A nanobody against the ribonuclease P protein component of Candidatus Schneideria nysicola

The target was the protein component of ribonuclease P from Candidatus Schneideria nysicola, a small basic protein that works alongside a catalytic RNA. The site posed a mixed chemical problem: greasy and aromatic side chains lay among lysines and arginines, next to a loop with an exposed methionine and a flexible-looking C-terminal tail. A binder had to bury the first kind of surface without leaving the charges of the second unanswered. Every structure and every outcome described here was computed; none was measured.

Target sequence: MKKFKFAKKLRLLNSKHFSFVLQKYKKFYTQEIMILWRLNMLEYPRIGFLISKKIIKKSHERNRIKRLIREHFRINYLTLPNIDFIIIVKKNIVDLNNHTIKEQLEIIWRRCRQYHILSLD

The binder was a nanobody of 122 residues, and both chains are numbered sequentially from their first residue.

Starting nanobody sequence: QVQLVETGGGLVQAGGSLRLSCAASGNSISTYSVGWYRQAPGKQRELVAAIDSDGYTIYADSVQGRFTISRDNAKNAVYLQMNSLTPEDTAVYFCNARKELSGSFGRYYSYWGQGTQVTVSS

Backbone model:
Amino acid sequence: MKKFKFAKKLRLLNSKHFSFVLQKYKKFYTQEIMILWRLNMLEYPRIGFLISKKIIKKSHERNRIKRLIREHFRINYLTLPNIDFIIIVKKNIVDLNNHTIKEQLEIIWRRCRQYHILSLD
Amino acid sequence: QVQLVETGGGLVQAGGSLRLSCAASGNSISTYSVGWYRQAPGKQRELVAAIDSDGYTIYADSVQGRFTISRDNAKNAVYLQMNSLTPEDTAVYFCNARKELSGSFGRYYSYWGQGTQVTVSS
């Protein structure tokens, strides 16, 4: 049995990846989550985080939020368009349980799934 | 509707150069992002290089410094200059043009060419 790991290709890993989004992005947000997003040139989506110490001071809370969102993305990414996402959160997200955070992620993924792709292979 | 045709592939010795062309017809691609992708037998297709409508370029790490993507909107074409080729560059090369639909979250047009074979011999 092979465990799936969150592949590095699905992550924004360096400043070039983040700058690609930050140069020319659109916004979408829920109550506690904002995304900056841009259509990429890959054949899969990517996700990255801008969750600063100023917003969430405790590192274990930042890591909990990142892990939860990455896991939910990992399960859902095959149905998402080829978009680079930068995740930004409000301070009060730490007060939400995992179920409530997942509900906000579902709103985001549902919006992404409204896409149409025209291919003339 | 956009049709894309790749040309410029062929057989070349290691260390050599090739220039691929992606010619578009049916509609202008000046507002599209255009990318070159490659697929070797038994492997997944991967991005090689891309250029957006503003001229911003992206390269795969494996080709950085050796390949150059450019666009010529007057000719409705995009080019890939490939220098210092190695056998690992052997693949079918495809171009793709993408354009985000305005007012829609994540929706886009996407058109693929038929591909051109590049073979690099040792």
């Amino acid at each position: 049995m092979k465990k799936f790991k969150f592949a590095k290709k699905l992550r924004l890993l360096n400043s070039k990846h983040f700058s690609f989004v930050l140069q020319k992005y659109k916004k979408f947000y829920t109550q506690e989550i904002m995304i900056l997003w841009r259509l990429n040139m890959l054949e899969y989506p990517r996700i990255g985080f801008l969750i600063s110490k100023k917003i969430i001071k405790k590192s274990h809370e930042r890591n909990r939020i990142k892990r939860l969102i990455r896991e939910h993305f990992r399960i859902n990414y095959l149905t998402l368009p080829n978009i680079d996402f930068i995740i930004i959160v409000k301070k009060n997200i730490v007060d939400l349980n995992n179920h409530t955070i997942k509900e906000q992620l579902e709103i985001i993924w549902r919006r992404c799934r409204q896409y149409h792709i025209l291919s003339l292979d | 509707q956009v049709q894309l045709v790749e040309t410029g592939g062929g057989l070349v010795q290691a260390g050599g150069s090739l220039r691929l062309s992606c010619a578009a017809s049916g509609n202008s691609i000046s507002t599209y992002s255009v990318g070159w992708y490659r697929q070797a037998p038994g492997k997944q297709r991967e991005l090689v290089a891309a250029i957006d409508s503003d001229g911003y370029t992206i390269y795969a790490d494996s080709v950085q410094g050796r390949f150059t993507i450019s666009r010529d909107n007057a000719k409705n074409a995009v080019y890939l200059q490939m220098n210092s080729l190695t056998p690992e560059d052997t693949a079918v090369y495809f171009c793709n043009a993408r354009k985000e639909l305005s007012g829609s979250f994540g929706r886009y047009y996407s058109y693929w060419g038929q591909g051109t074979q590049v073979t690099v011999s040792s």

In the starting model, CDR1, CDR2 and the framework gathered around target Met41. Binder Arg45 paired with target Glu43, while binder Asp52, Asp54 and Glu100 formed salt bridges with target Arg38, Lys24 and Lys26. The long CDR3 lay along the target's strands and its C-terminal tail.

The first trial joined Ile58Gln in CDR2 to Phe105Ile in CDR3. Ile58 lay against target Phe20, whereas Phe105 made only slight contact with Trp37 and Arg111. The double mutant was superior by the score and became the parent sequence. Gln58 kept its place on Phe20, and Ile105 now nestled among Phe28, Trp37, Arg111 and Cys112. A smaller aliphatic side chain probably suited that pocket better than a phenyl ring, though the trial did not separate the two mutations.

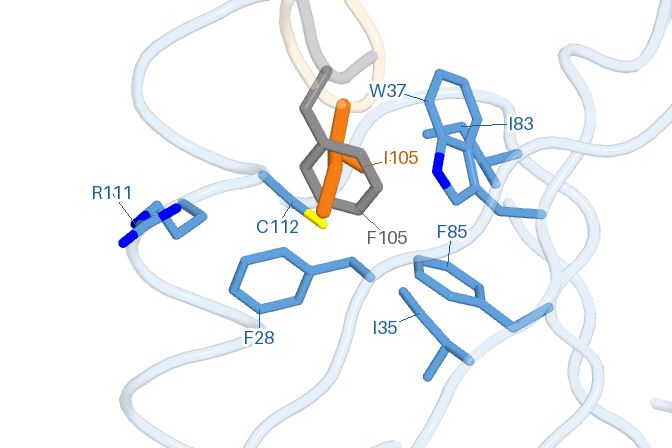
Close-up of Phe105Ile, with the old side chain in gray, the new one in orange and target residues including Phe28, Trp37, Arg111 and Cys112 in blue. These views use one predicted model apiece and draw its polar contacts as dashes; the description keeps to bonds found in a majority of the models.

Next came Val34Leu, in CDR1, where the valine just reached target Met41. By the score the variant was inferior, and the parent sequence stood. Leu34 had the same slight contact with Met41, so the contacts did not explain the loss; the extra bulk may have been hard to accommodate.

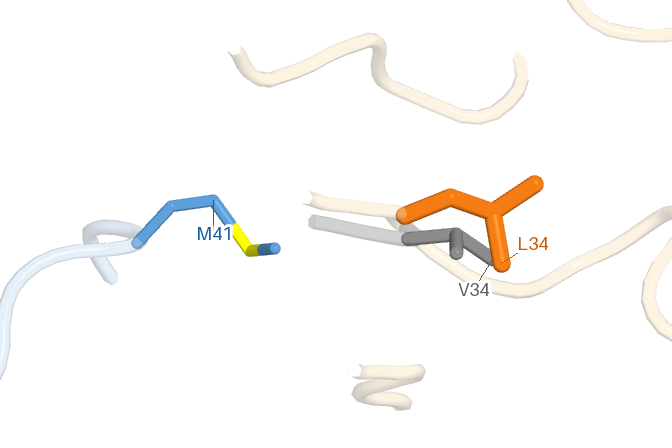
Close-up of Val34Leu beside target Met41.

The third trial tested Asp54Lys in CDR2. Asp54 sat close to target Lys24, its salt-bridge partner in the starting model. The mutant was far inferior by the score and was dropped. Lys54 held no lasting contact with the target, as might be expected when one positive charge is set near another.

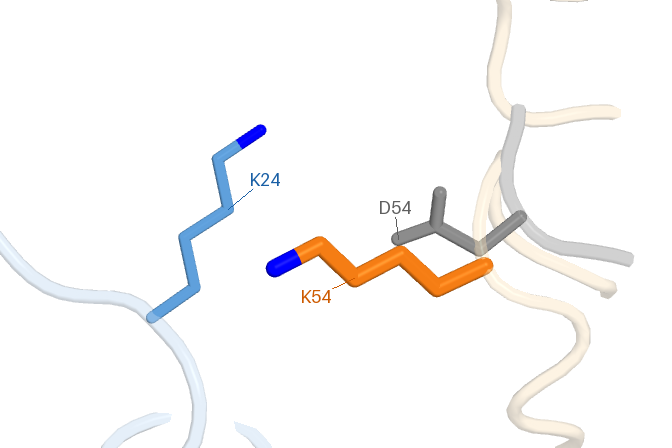
Close-up of Asp54Lys near target Lys24.

Ser104Gly followed, in the middle of CDR3, where the serine rested on target Tyr115. Judged by the score, this mutation was superior, and it was carried into the parent sequence. Gly104 gave up Tyr115 for a light touch on Trp37. The contacts alone did not account for the gain; a residue without a side chain may simply have let the loop settle more easily.

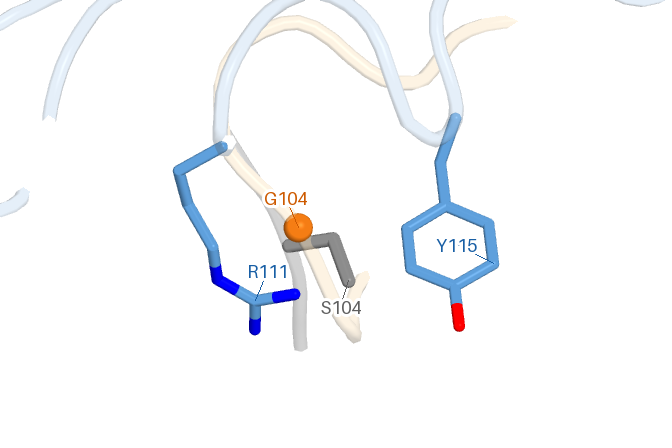
Close-up of Ser104Gly, with target residues Arg111 and Tyr115.

Leu101Gln/Tyr108Leu changed two CDR3 positions. Leu101 grazed target Lys26 and Leu118; Tyr108 lay on Leu39 and hydrogen-bonded to Asn82. The pair was far inferior by the score, so the parent sequence was kept. Gln101 lost its contacts. Leu108 still covered Leu39 and reached Ile117, with backbone hydrogen bonds to His116 and Leu118, but the bond to Asn82 was gone, as leucine has no polar group to make it. Which mutation cost more was unclear.

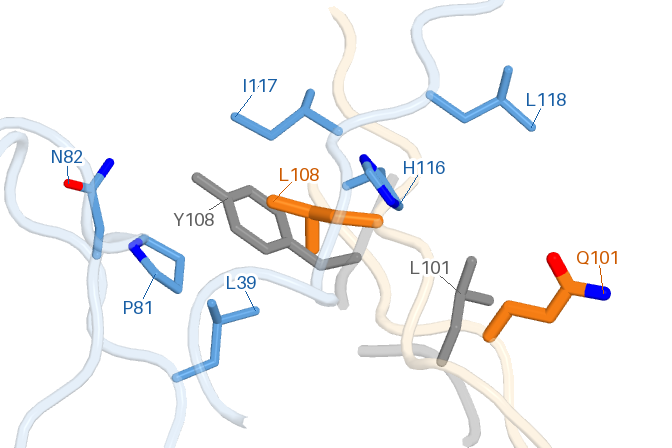
Close-up of Leu101Gln/Tyr108Leu, with target residues including Leu39, Asn82, Ile117 and Leu118.

The same tyrosine changed again in Tyr108Asn/Tyr109Phe. Besides the contacts of Tyr108, this trial altered Tyr109, which packed against target Leu120 in the tail. The score put the double mutant far below the parent sequence, and the model could not settle on how it would bind. Asn108 lacked the aromatic ring, while Phe109 lost only a hydroxyl, so the first seems the likelier cause, but the trial could not prove it.

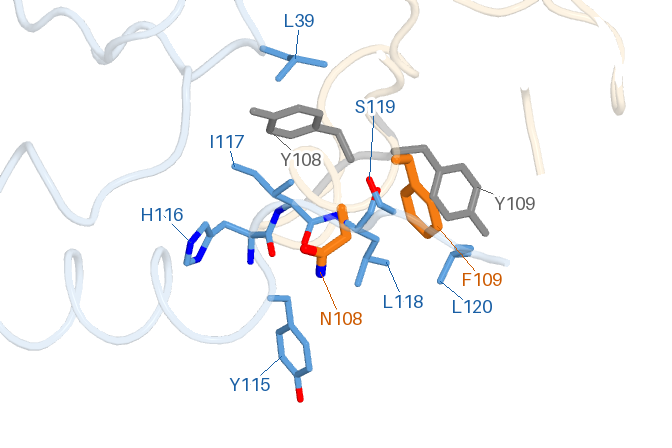
Close-up of Tyr108Asn/Tyr109Phe laid onto the earlier design's pose, with target residues including Leu39, Ile117 and Leu120.

Ser33Ala was a small mutation in CDR1, where the serine lay against target Met41. It came out level with the parent sequence by the score, which was left as it was. Ala33 covered Met41 just as the serine had. The serine hydroxyl had no modelled hydrogen bond to the target, which may be why its loss mattered little.

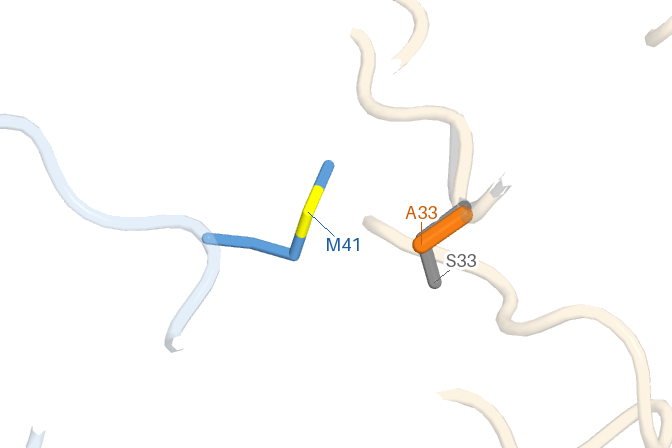
Close-up of Ser33Ala beside target Met41.

Gly104Glu/Gly106Gln put side chains on two CDR3 glycines. Gly104 brushed target Trp37, and Gly106 lay close to Trp37, Pro81, Ile83 and His116. The result was far inferior by the score. Glu104 found no partner. Gln106 gained a hydrogen bond to Lys26 and lay against Trp37 and Tyr115, yet Ile105 lost Phe28 and Trp37. The added bulk probably pushed the loop out of its groove, more than cancelling the new contacts.

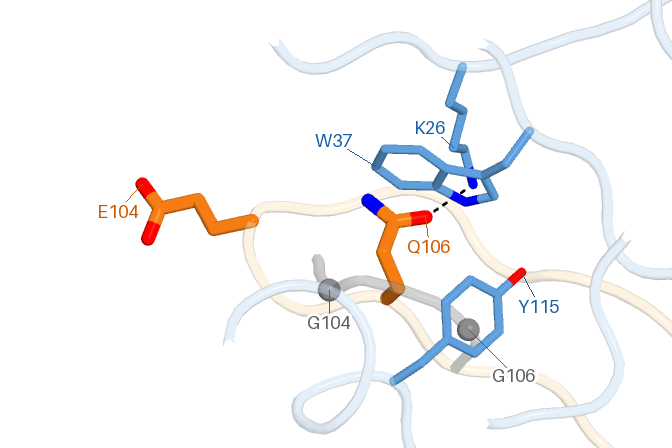
Close-up of Gly104Glu/Gly106Gln with the old binder laid onto the new pose, and target residues Lys26, Trp37 and Tyr115.

Asn96Ser/Gly106Leu returned to Gly106 and also altered Asn96, at the base of CDR3, which made slight contact with target Met41. This variant too was far inferior by the score. Ser96 behaved much like the asparagine. Leu106 covered Trp37 and Tyr115, but Ile105 lost Phe28 and Cys112, again consistent with too little room at position 106.

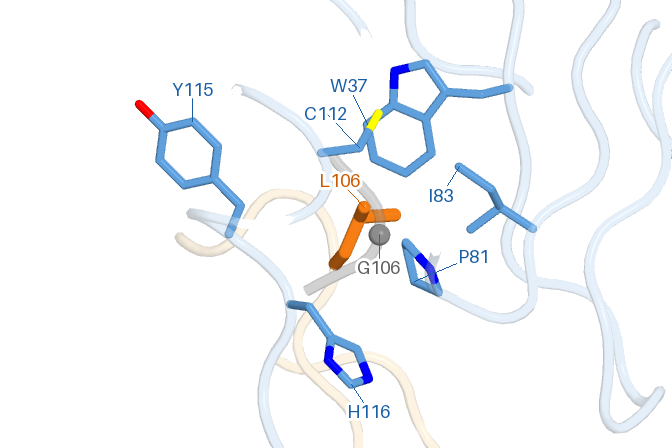
Close-up of Gly106Leu, with target residues including Trp37, Pro81, Tyr115 and His116.

Gly103Ser tested the neighboring glycine, which came near target Tyr115. It proved inferior by the score, and the parent sequence remained. Ser103 had no lasting contact with the target. Even a small side chain may have disturbed the loop here.

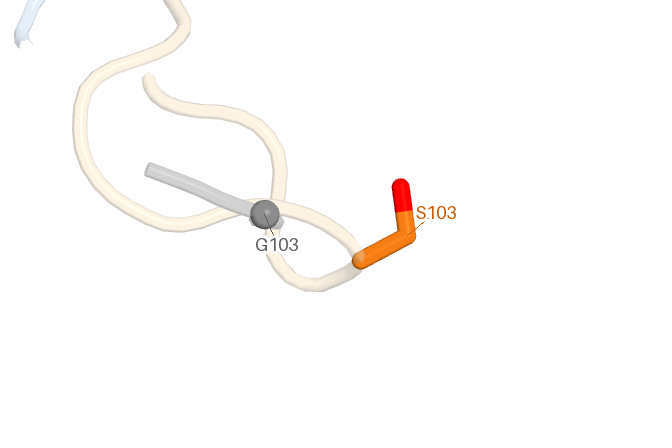
Close-up of Gly103Ser with the old binder laid onto the new pose, where no target residue is close enough to be drawn.

In Gly103Val/Arg107Val, the same glycine changed together with Arg107, which lay across target Tyr115. The pair fell far short of the parent sequence by the score. Val103 touched nothing, and Val107 shifted to Leu118. Ile105 lost Phe28 and Trp37, and Glu100 lost Trp37. Valine is too short to replace arginine's reach, but the blame could not be divided.

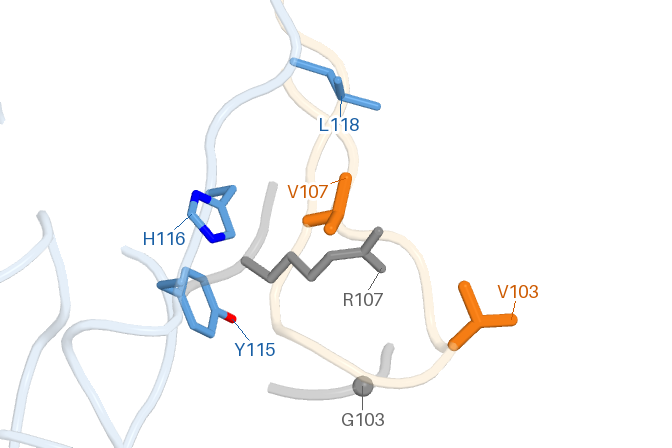
Close-up of Gly103Val/Arg107Val, with target residues Tyr115, His116 and Leu118.

Val34Thr/Glu100Asp revisited CDR1 and shortened an acid in CDR3. Val34 made its slight contact with target Met41; Glu100 held a salt bridge with Lys26 and lay against Trp37. The double mutant was far inferior by the score, and no binding pose could be trusted. Asp100 kept the charge but was one carbon shorter, so it may not have reached Lys26 as well. Thr34 could also have contributed.

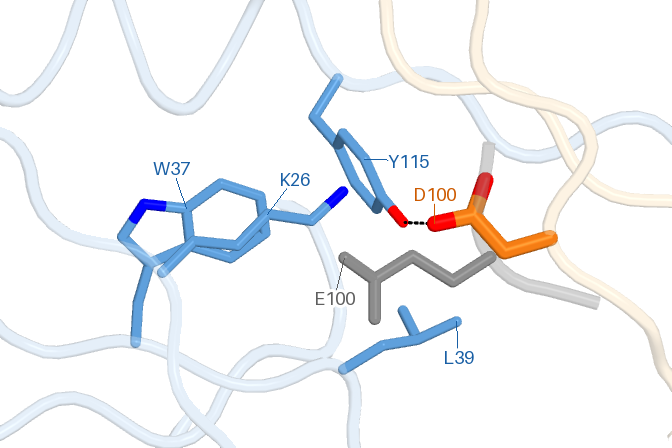
Close-up of Glu100Asp, with target residues Lys26, Trp37, Leu39 and Tyr115.

Gly104Asp/Tyr108His combined two positions already seen: the glycine beside target Trp37, and the tyrosine on Leu39 and Asn82. Once more the score was far inferior. Asp104 did gain a salt bridge with Arg111, but His108 moved onto Ile117 and lost both Leu39 and Asn82. One new charge pair evidently did not make up for the rest, whichever mutation did the greater harm.

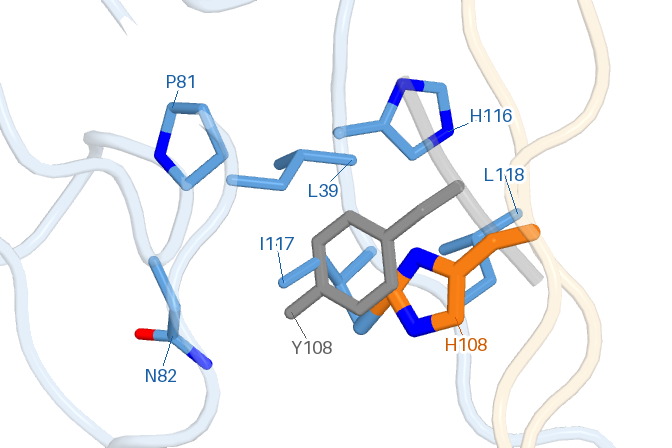
Close-up of Tyr108His, with target residues including Leu39, Asn82 and Ile117.

Ser28Thr/Ser110Asp paired a CDR1 residue that did not contact the target with a CDR3 serine lying near target Ser119. The variant was inferior by the score, though not drastically. Thr28 remained clear of the target, and Asp110 grazed Ser119 and Leu120. These small changes did not explain the loss.

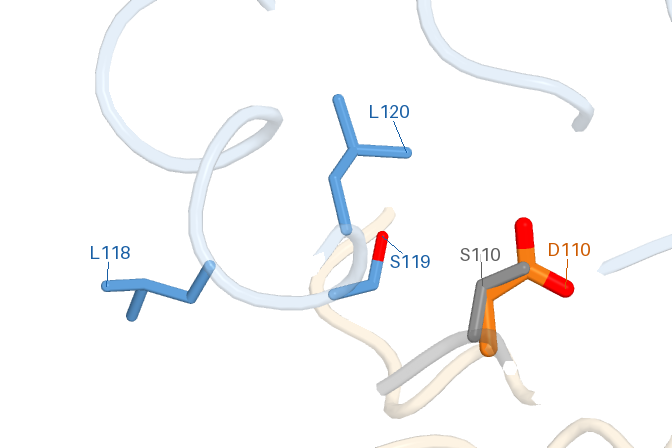
Close-up of Ser110Asp, with target residues Leu118, Ser119 and Leu120.

Leu101Pro/Ile105Thr altered the leucine near target Lys26 and Leu118, and the isoleucine buried among Phe28, Trp37, Arg111 and Cys112. By the score it was far inferior to the parent sequence. Pro101 made no lasting contact, and Thr105 only skimmed Gln114. Threonine is more polar than isoleucine and probably suited the greasy pocket poorly, though Pro101 may have shared in the damage.

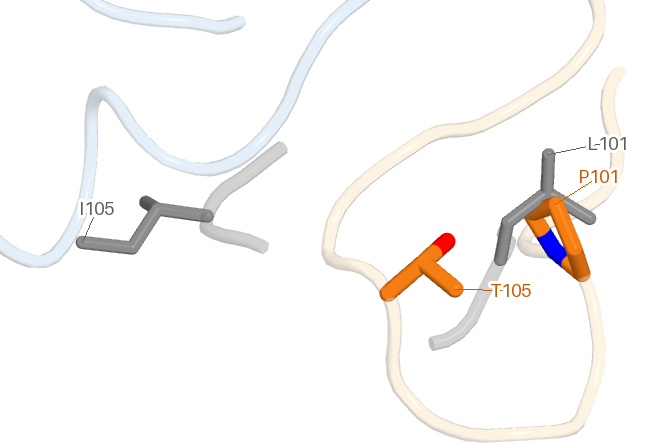
Close-up of Leu101Pro/Ile105Thr with the old binder laid onto the new pose, where no target residue is close enough to be drawn.

Arg98Thr/Gly106Ala removed a long CDR3 side chain that hydrogen-bonded to the backbone of target Asn40 and Leu42 and covered Met41; it also placed a methyl group on Gly106. The score was again far inferior. Thr98 skimmed Leu39 and Met41 without the hydrogen bonds, presumably because it was too short. Ala106 rested on Pro81 and Tyr115, while Tyr108 lost Asn82. The two effects could not be separated.

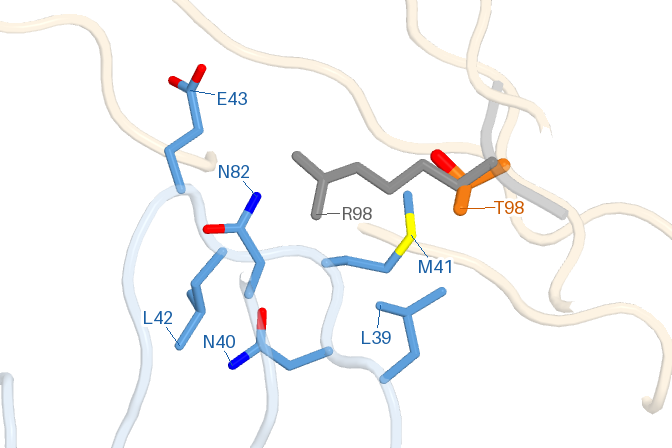
Close-up of Arg98Thr, with target residues including Asn40, Met41, Leu42 and Glu43.

Asn96Ile/Ser102Pro changed the asparagine near target Met41 and a CDR3 serine that came close to Lys26. This pair was superior by the score and entered the parent sequence. Ile96 still only skimmed Met41, and Pro102 touched nothing. Elsewhere, Tyr37 gained Glu43, Tyr56 gained Gln23 and Arg98 gained Leu39, while Trp112 lost Glu43. Proline's stiffness may have steadied the loop, but the direct contacts did not show which mutation helped.

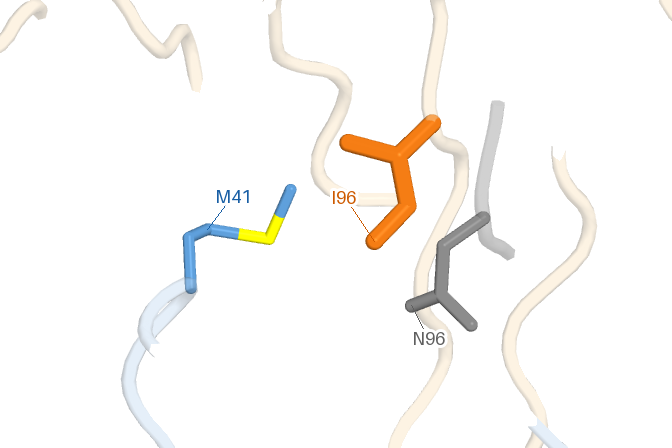
Close-up of Asn96Ile beside target Met41.

That last variant was the best of the run, far superior to the starting nanobody by the score, and its interface was modelled with confidence. It carried Ile58Gln, Asn96Ile, Ser102Pro, Ser104Gly and Phe105Ile.

Final nanobody sequence: QVQLVETGGGLVQAGGSLRLSCAASGNSISTYSVGWYRQAPGKQRELVAAIDSDGYTQYADSVQGRFTISRDNAKNAVYLQMNSLTPEDTAVYFCIARKELPGGIGRYYSYWGQGTQVTVSS

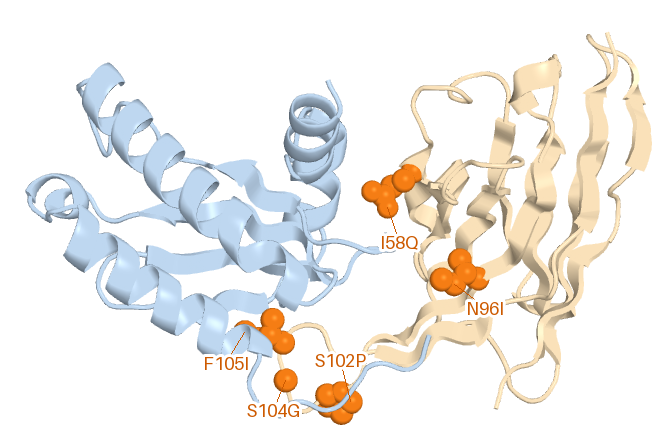
The whole final complex, with the target in pale blue, the binder in pale orange and the side chains that differ from the start as orange spheres.

In the final model, Arg98, Tyr108 and Ser110 all engaged target Asp121 at the end of the tail, and Tyr56 hydrogen-bonded to the backbone of Lys16.

Taken together, the predictions favored a binder that answered the target's basic residues with acids: Asp52 for Arg38, Asp54 for Lys24 and Glu100 for Lys26. Lysine at 54 was clearly disfavored on its own; the shorter acid at 100 failed only in company. Position 105 called for a medium-sized aliphatic side chain in the pocket of Phe28, Trp37, Arg111 and Cys112. Position 108 favored tyrosine, with both ring and hydroxyl, since leucine, asparagine and histidine all fared far worse, each alongside another mutation. Arg98 appeared valuable for its reach to the 40–42 loop. Around Met41, position 33 accepted serine or alanine, while 34 favored valine over leucine. Glycine was favored at 103, 104 and 106: serine was worse at 103 and glycine better than serine at 104 in single mutations, while the evidence at 106 came only from pairs. The things to avoid were positive charge facing Lys24, bulk at those glycines, and new contacts bought by pulling residue 105 from its pocket.